The target is a putative membrane-anchored protein from Leifsonia, or possibly one domain of it: MSDREEQLLALDRQIRDRESRTAEDLATIRVLSEQWASYAHVMRVHSERFEEAGVRLDAKNYFVQKGLAASRELDAYVSRLAGDHAELLDETERSLRSASEAELERLRREKADVSWG

The starting design is an 82-residue minibinder: MSKKDEKAFFEMFVNMLKKRLKFFKKLWKKFKSLLKDYAERFGDDGDDEVKKSKKRLSKYDKEFNKFLDKVFRDFKEFAEED

Folding the sequences together gives this model.
């Protein structure tokens, strides 16, 4: 097998490896996005249940009122945090796609150059 | 409303908060692993993306810890007022 043939096989492997790893990373981002959305939903349900329990115990009680206030602050913060992470994951996805496309284009140009030469 | 009921109510809130913390840490570890792999595969461009993401996530982590400190301080003061 010639040196040129070895170079072309190596480049083909690099292209396939890049494509495969990009697909894996994108799948991981999708899973994380789904888990953050699920987390935000579950935490909202828990906050609602906590508030219902407090109201049933004694809605006008000072300690219940403090607990409900803390629960609402936590819910607002969790919602903001989930949104911030969703934005970060979207930005990371776009960066990953762009970097992968650029690197694949570079590898394909290198393969064409080797083929010519 | 009894002191026993008040304490049980706050314990329920604290337990819910601990579960939220545990889950945040789990998701955060997964995302850090993704960023590390990204940096290793994409060189300087990957390193820049990792730096940006780490800075933002560190800011979120600091803000969350400040919130937790406030909530636990308030809980401690509440328990000691008895």
């Amino acid at each position: 097998m010639s040196d040129r043939e070895e170079q072309l096989l190596a480049l083909d492997r690099q292209i396939r490896d890049r494509e495969s790893r990009t697909a894996e990373d994108l799948a991981t981002i999708r899973v994380l996005s789904e888990q953050w959305a699920s987390y935000a939903h579950v935490m909202r349900v828990h906050s609602e249940r906590f508030e219902e329990a407090g109201v049933r115990l004694d809605a006008k009680n000072y300690f219940v009122q403090k607990g409900l206030a803390a629960s609402r602050e936590l819910d607002a913060y969790v919602s903001r945090l989930a949104g911030d992470h969703a934005e970060l994951l979207d930005e990371t996805e776009r960066s990953l796609r762009s970097a992968s496309e650029a690197e694949l284009e570079r590898l394909r140009r290198e393969k064409a150059d080797v083929s010519w030469g | 409303m009894s002191k026993k009921d008040e304490k049980a109510f706050f314990e329920m809130f604290v337990n819910m908060l601990k579960k939220r913390l545990k889950f945040f840490k789990k998701l955060w570890k997964k995302f850090k692993s993704l960023l590390k792999d990204y940096a290793e595969r994409f060189g300087d461009d990957g390193d820049d993306e990792v730096k940006k993401s780490k800075k933002r996530l560190s800011k979120y982590d600091k803000e969350f810890n400040k919130f937790l400190d406030k909530v636990f301080r308030d809980f401690k003061e509440f328990a000691e007022e008895d």

The site on the target is almost entirely helical. It includes a charged cluster (R18, R21, D25), a region of aromatic and aliphatic side chains (L32, W36, Y39, L81, H85, L89) and a largely nonpolar stretch (F50, L57, F63, V64, L74). All structures and binding outcomes described here are computed, and none has been measured. Each mutant is built on the best design so far, called the baseline, and compared with it.

## Mutant 1

Q: What does F9I+E63Q, a mutation in each of the binder's two helices, do for the starting design?

A: The pair is predicted to be neutral. The calculation cannot place either version reliably on the target, so there are no contacts to interpret. The starting design remains the baseline.

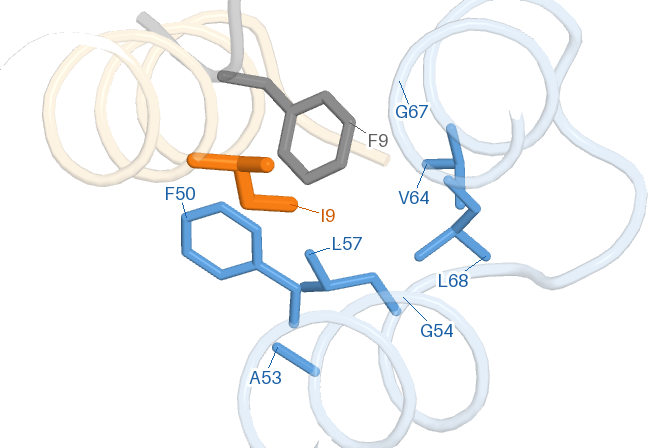
F9I near target F50, L57 and V64, with the old side chain in gray, the new one in orange and target residues in blue. Dashes in these pictures mark polar contacts in a single prediction; the discussion ignores those that don't recur across predictions.

## Mutant 2

Q: How does M1L+F9W fare, at the binder's N-terminus and early in helix 1?

A: It is predicted to be beneficial and becomes the baseline. The binder now has a defined placement. Its W9 lies against target F50, G54, L57, V64, G67 and L68 and hydrogen-bonds to the F50 backbone, while its L1 meets target L57 and D58. The glycines plausibly leave room for a large indole ring, though neither mutation is tested alone.

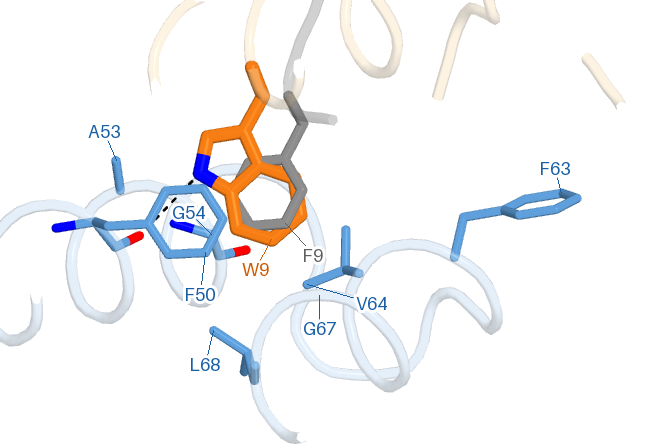
F9W among target F50, G54, V64, G67 and L68.

## Mutant 3

Q: What follows from F31Q+D37R, farther along helix 1?

A: The calculation strongly favors it, and both mutations are kept. Binder F31 rested against target L32, L88, L89 and T92; Q31 still touches L89 and hydrogen-bonds to W36 and H85. Binder D37 had no lasting partner, whereas R37 forms a salt bridge with target D25. Better polar pairing at either position could account for the gain.

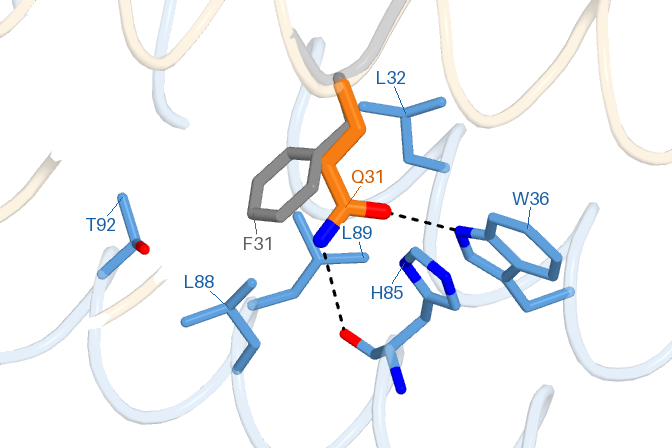
F31Q beside target L32, W36, H85 and L89.

## Mutant 4

Q: What about L27I+R41E, an isomer swap and a charge reversal in helix 1?

A: This pair is favored and joins the baseline. Binder I27 keeps the leucine's target neighbors, Q35, W36 and Y39. Binder R41 bridged to target E103 but sat near the positive R18; E41 forms salt bridges with R18 and R21, although it is close to the negative D25. An acid seems the better match overall, but I27 may also contribute.

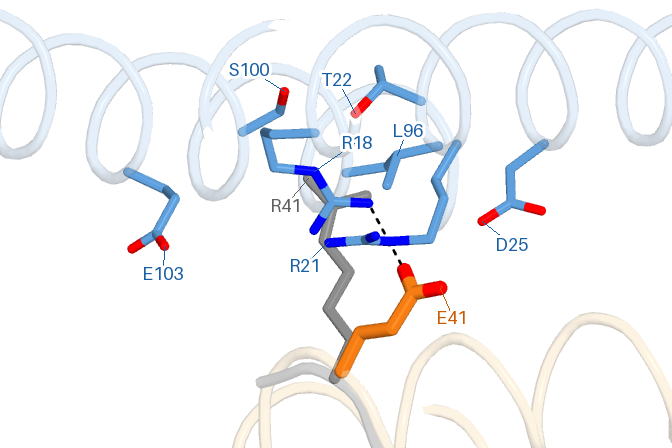
R41E with target R18, R21, D25 and E103.

## Mutant 5

Q: What is the effect of S53E in helix 2?

A: The prediction is neutral, so serine stays. Binder S53 only grazes target L88, while E53 settles against it and hydrogen-bonds to target H85. Binder Q31 loses its own bond to H85, and binder R20 its bond to target Y39, so gains and losses may cancel.

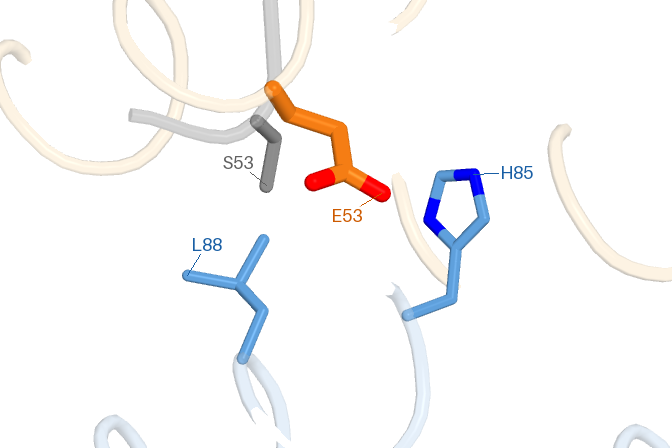
S53E next to target H85 and L88.

## Mutant 6

Q: How does the calculation treat D5E+Q31S, both in helix 1?

A: It strongly disfavors the pair, which is dropped. Binder S31 scarcely reaches target L32 and W36 and lacks the glutamine's hydrogen bonds to W36 and H85. Serine is probably too short here, although D5E also loosens a contact with target L57.

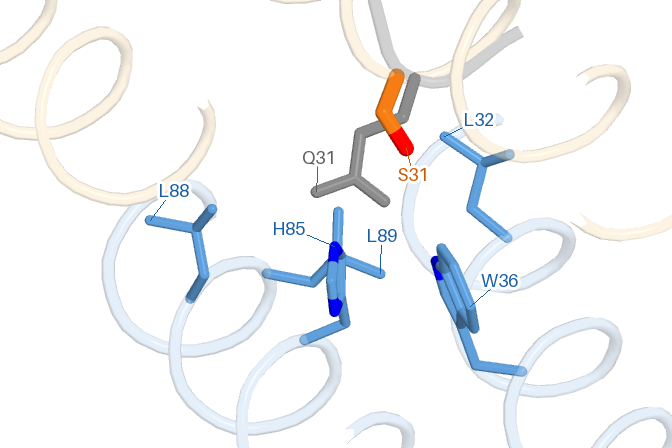
Q31S with target L32, W36 and H85.

## Mutant 7

Q: What happens with R37F+F64D, which adds a ring to helix 1 and takes one from helix 2?

A: The combination is predicted to be deleterious, and the baseline stands. Binder F37 leans on target R21 but gives up the salt bridge to D25. Binder D64 hydrogen-bonds to target Y77 but loses the phenylalanine's contact with L74. Either loss could be responsible.

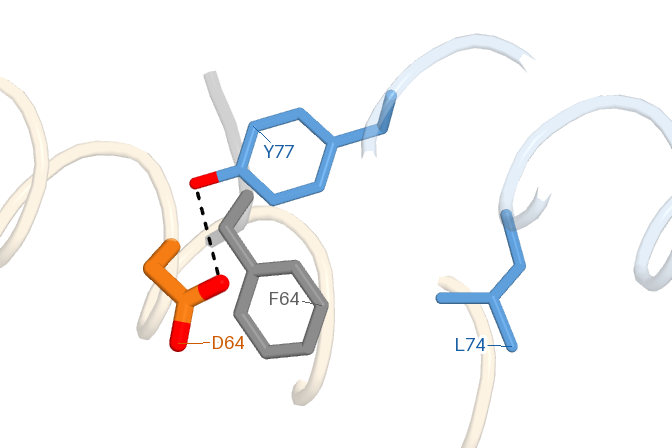
F64D beside target L74 and Y77.

## Mutant 8

Q: How does L17S, in the middle of helix 1, turn out?

A: It is disfavored by the calculation, and leucine is retained. Binder L17 sits against target L74, which serine hardly reaches. A small polar side chain is likely a poor substitute in this hydrophobic contact. The nearby binder R20 also shifts from target Y39 toward S47 and L74.

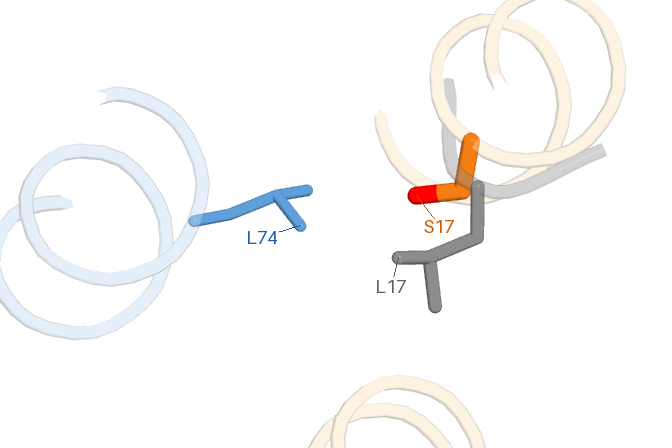
L17S opposite target L74.

## Mutant 9

Q: What comes of E49R+R56K in helix 2?

A: It is predicted to be neutral and is not kept. Binder E49 hydrogen-bonds to target T92 but lies near the like-charged E91; R49 trades that bond for a salt bridge with E91. Binder K56 contacts target D84, which R56 only brushed. The more complementary charge brings no evident net gain in this pair.

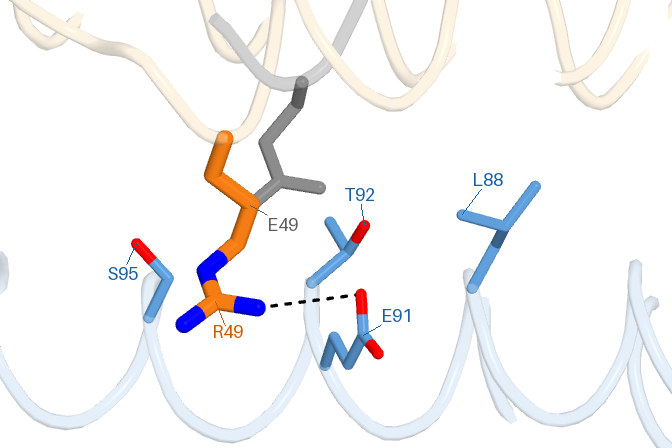
E49R near target E91 and T92.

## Mutant 10

Q: And K30V+F67A, which shortens a side chain on each helix?

A: The calculation is indifferent, leaving the baseline as it is. Binder V30 touches target L32 as the lysine did. Binder F67 covered target A70, E73 and L74, whereas A67 meets Y77. Despite its contacts, the ring appears dispensable in this combination.

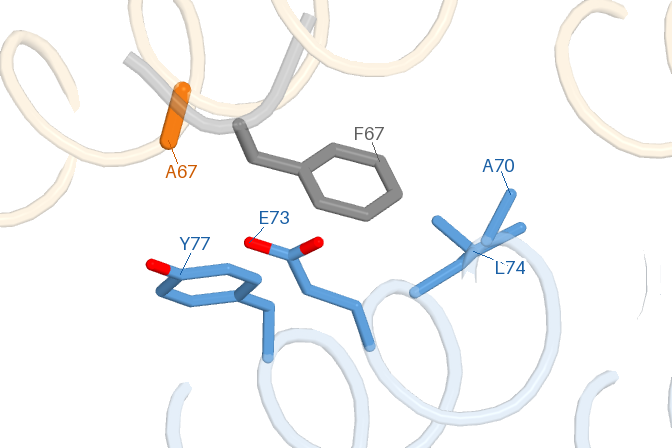
F67A with target A70, E73, L74 and Y77.

## Mutant 11

Q: What does Q31T+F42D in helix 1 do?

A: It is predicted to be strongly deleterious and is discarded. Binder T31 keeps the hydrogen bond to target W36 but not the one to H85. Binder F42 nestled among target R18, L96, A99 and S100, where D42 finds no stable contact. Losing that packing probably hurts, but its share cannot be separated here.

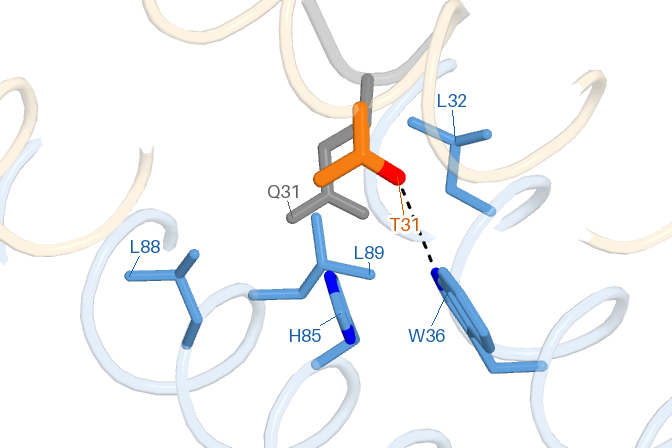
Q31T beside target W36, H85 and L89.

## Mutant 12

Q: What if the same threonine comes with a helix 2 mutation, as Q31T+F67V?

A: This mutant is disfavored and set aside. Binder T31 again bonds to target W36 without H85, and binder V67 contacts target Y77 in place of A70, E73 and L74. Since F67A was tolerated in mutant 10, suspicion falls on the threonine. The larger drop in mutant 11 suggests an added cost from F42D.

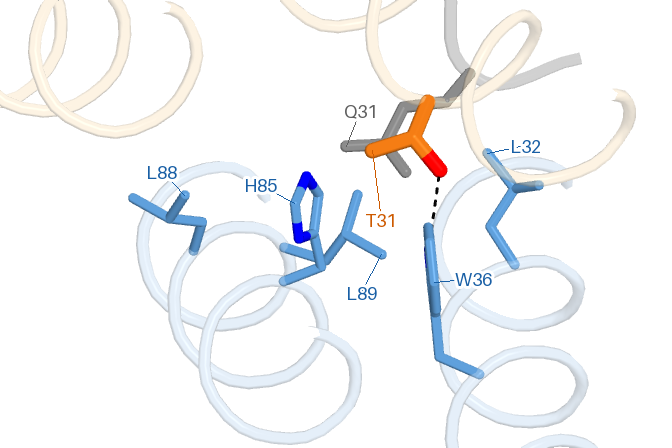
Q31T among target L32, W36, H85 and L88.

## Mutant 13

Q: What results from Y60F, which removes a hydroxyl in helix 2?

A: The mutation is predicted to be deleterious, so tyrosine stays. Binder Y60 lies along target Y77, R80, L81 and D84 and hydrogen-bonds to D84. F60 retains only the packing with L81 and D84. Helix 1 also loses contacts, including binder M16 with target F50, so the cause need not be local.

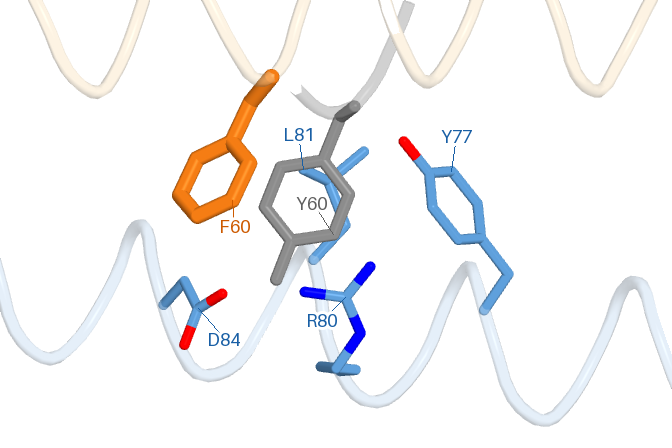
Y60F with target Y77, R80, L81 and D84.

## Mutant 14

Q: How does E63D+E81K fare, in helix 2 and the binder's tail?

A: It comes out neutral in the calculation and is not adopted. Binder E63 just skims target R80, D63 has no persistent partner, and neither residue at binder position 81 engages the target steadily. Such peripheral side chains would be expected to matter little.

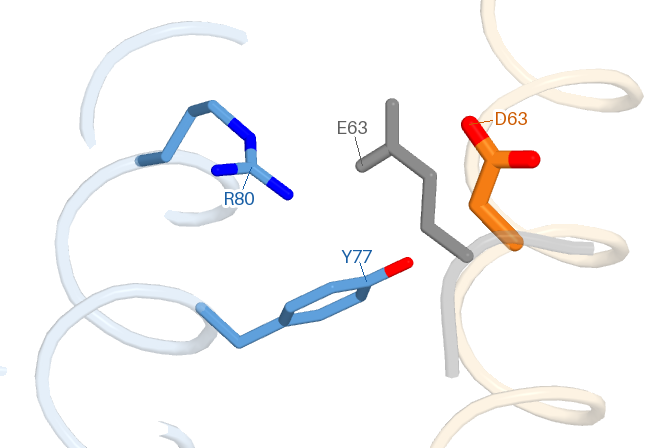
E63D near target Y77 and R80.

## Mutant 15

Q: What is the outcome of Y60N+E63K, about a turn apart in helix 2?

A: The pair is predicted to be neutral, and the baseline is unchanged. Binder N60 makes only glancing contact with target R80, L81 and D84, and K63 makes none that lasts. The hydrogen bond to D84 disappears here too, so its loss alone is a doubtful explanation for Y60F. E63K might compensate, but the contacts do not explain the difference.

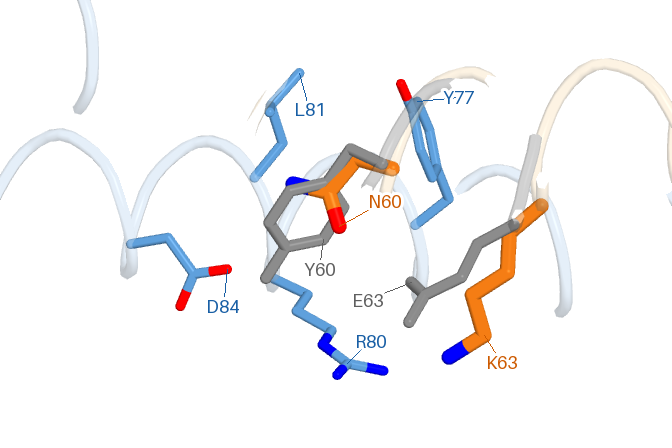
Y60N+E63K facing target Y77, R80, L81 and D84.

## Mutant 16

Q: Where does Q31L+L35T, on successive turns of helix 1, lead?

A: The calculation strongly disfavors it, and neither mutation is kept. Binder L31 fits against target H85, L88 and L89, but its side chain cannot hydrogen-bond to W36 or H85. L35T removes only a faint contact with target T92, making position 31 the likelier cause.

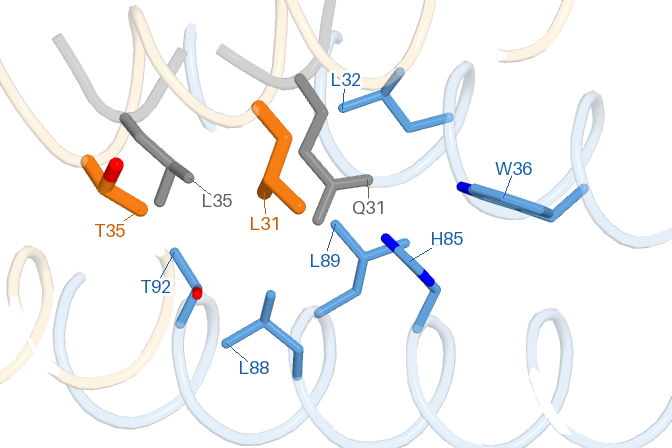
Q31L+L35T with target W36, H85, L89 and T92.

## Mutant 17

Q: What does Q31I do by itself?

A: It is predicted to be strongly deleterious, so glutamine remains. Binder I31 touches target L89 but loses L32 and the hydrogen bonds to W36 and H85. This single mutation isolates position 31 and suggests that, despite the surrounding leucines, the spot needs a polar group to partner the target's ring nitrogens.

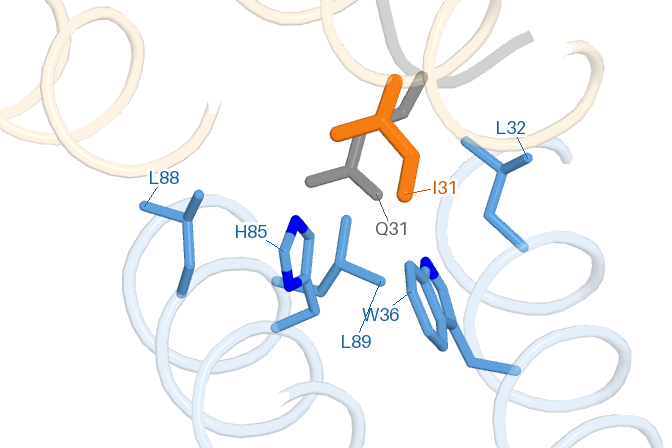
Q31I beside target L32, W36, H85 and L89.

## Mutant 18

Q: What results from F24Y, which adds a hydroxyl in helix 1?

A: It is strongly favored by the calculation and becomes the baseline. Binder Y24 has the same target neighbors as F24, namely W36, Y39 and L81, with no new hydrogen bond, so local contacts do not explain the gain. Elsewhere, binder F10 picks up target F63 and G67 while binder W9 leaves F63, which may reflect a small reseating of the helix.

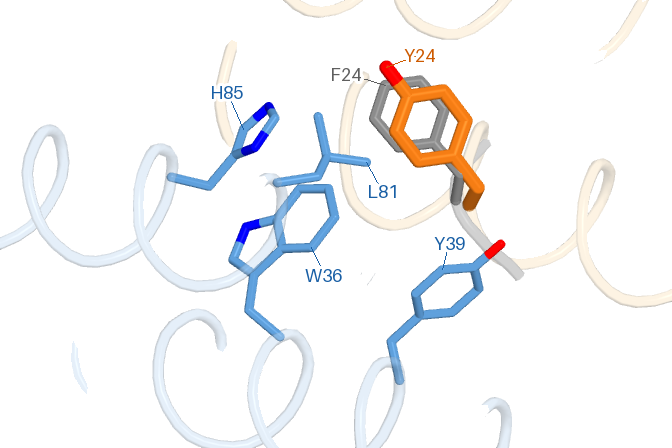
F24Y among target W36, Y39, L81 and H85.

## Mutant 19

Q: How does Q31E+R56K, a mutation in each helix, compare?

A: The pair is predicted to be neutral and is not carried forward. Binder E31 hydrogen-bonds to target W36 and H85 and stays against L32 and L89, much as glutamine does. Binder K56 preserves the arginine's contact with target L88 and salt bridge with E91. Glutamate is presumably tolerated because it shares glutamine's length and can accept hydrogen bonds.

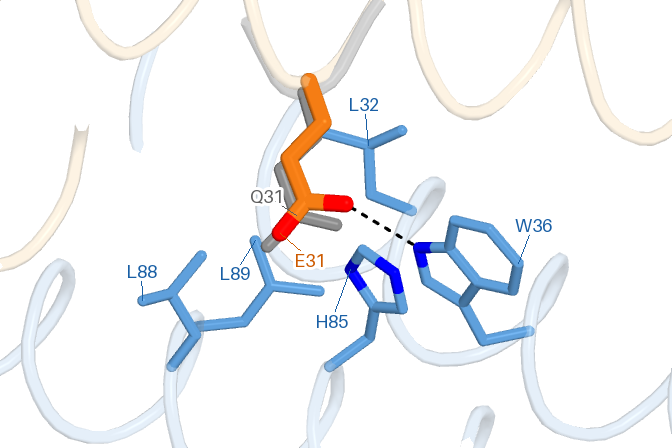
Q31E with target L32, W36, H85 and L89.

## The best design

The best design by prediction is mutant 18, which carries M1L+F9W+F24Y+L27I+F31Q+D37R+R41E. It is strongly favored over the start, and its interface is modelled with confidence.

Its sequence is: LSKKDEKAWFEMFVNMLKKRLKFYKKIWKKQKSLLKRYAEEFGDDGDDEVKKSKKRLSKYDKEFNKFLDKVFRDFKEFAEED

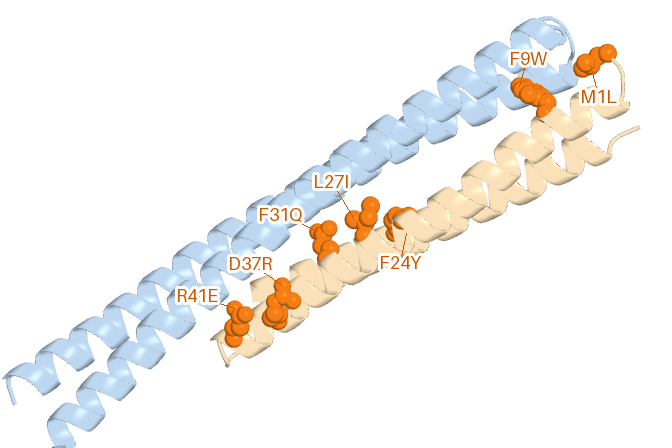
The final complex, with the target in pale blue, the binder in pale orange and side chains that differ from the start as orange spheres.

## What this target wants from a binder

The predictions favor a long helix 1 that matches each patch it crosses. At one end, tryptophan at binder position 9 fills the nonpolar surface around target F50, G54 and G67, with L1 nearby. In the middle, tyrosine is preferred to phenylalanine at 24, lying with I27 against target W36 and Y39. Position 31 calls for a polar side chain long enough to reach target W36 and H85, either glutamine or glutamate. At the far end, binder R37 and E41 complement target D25 and R18, while binder F42 rests against target L96 and A99.

Hydrophobic support comes from binder L17 on target L74 and, in helix 2, binder F64 on target Y77, V78 and L81. Tyrosine is favored over phenylalanine at binder position 60, for unclear reasons. Positions 30, 49, 53, 56, 63, 67 and 81 each tolerate at least one substitution.

The calculations argue against short or purely nonpolar side chains at binder position 31 and against serine at 17. Less certainly, since the evidence comes from paired mutations, they also disfavor replacing F42 or F64 with aspartate and giving up the R37 salt bridge.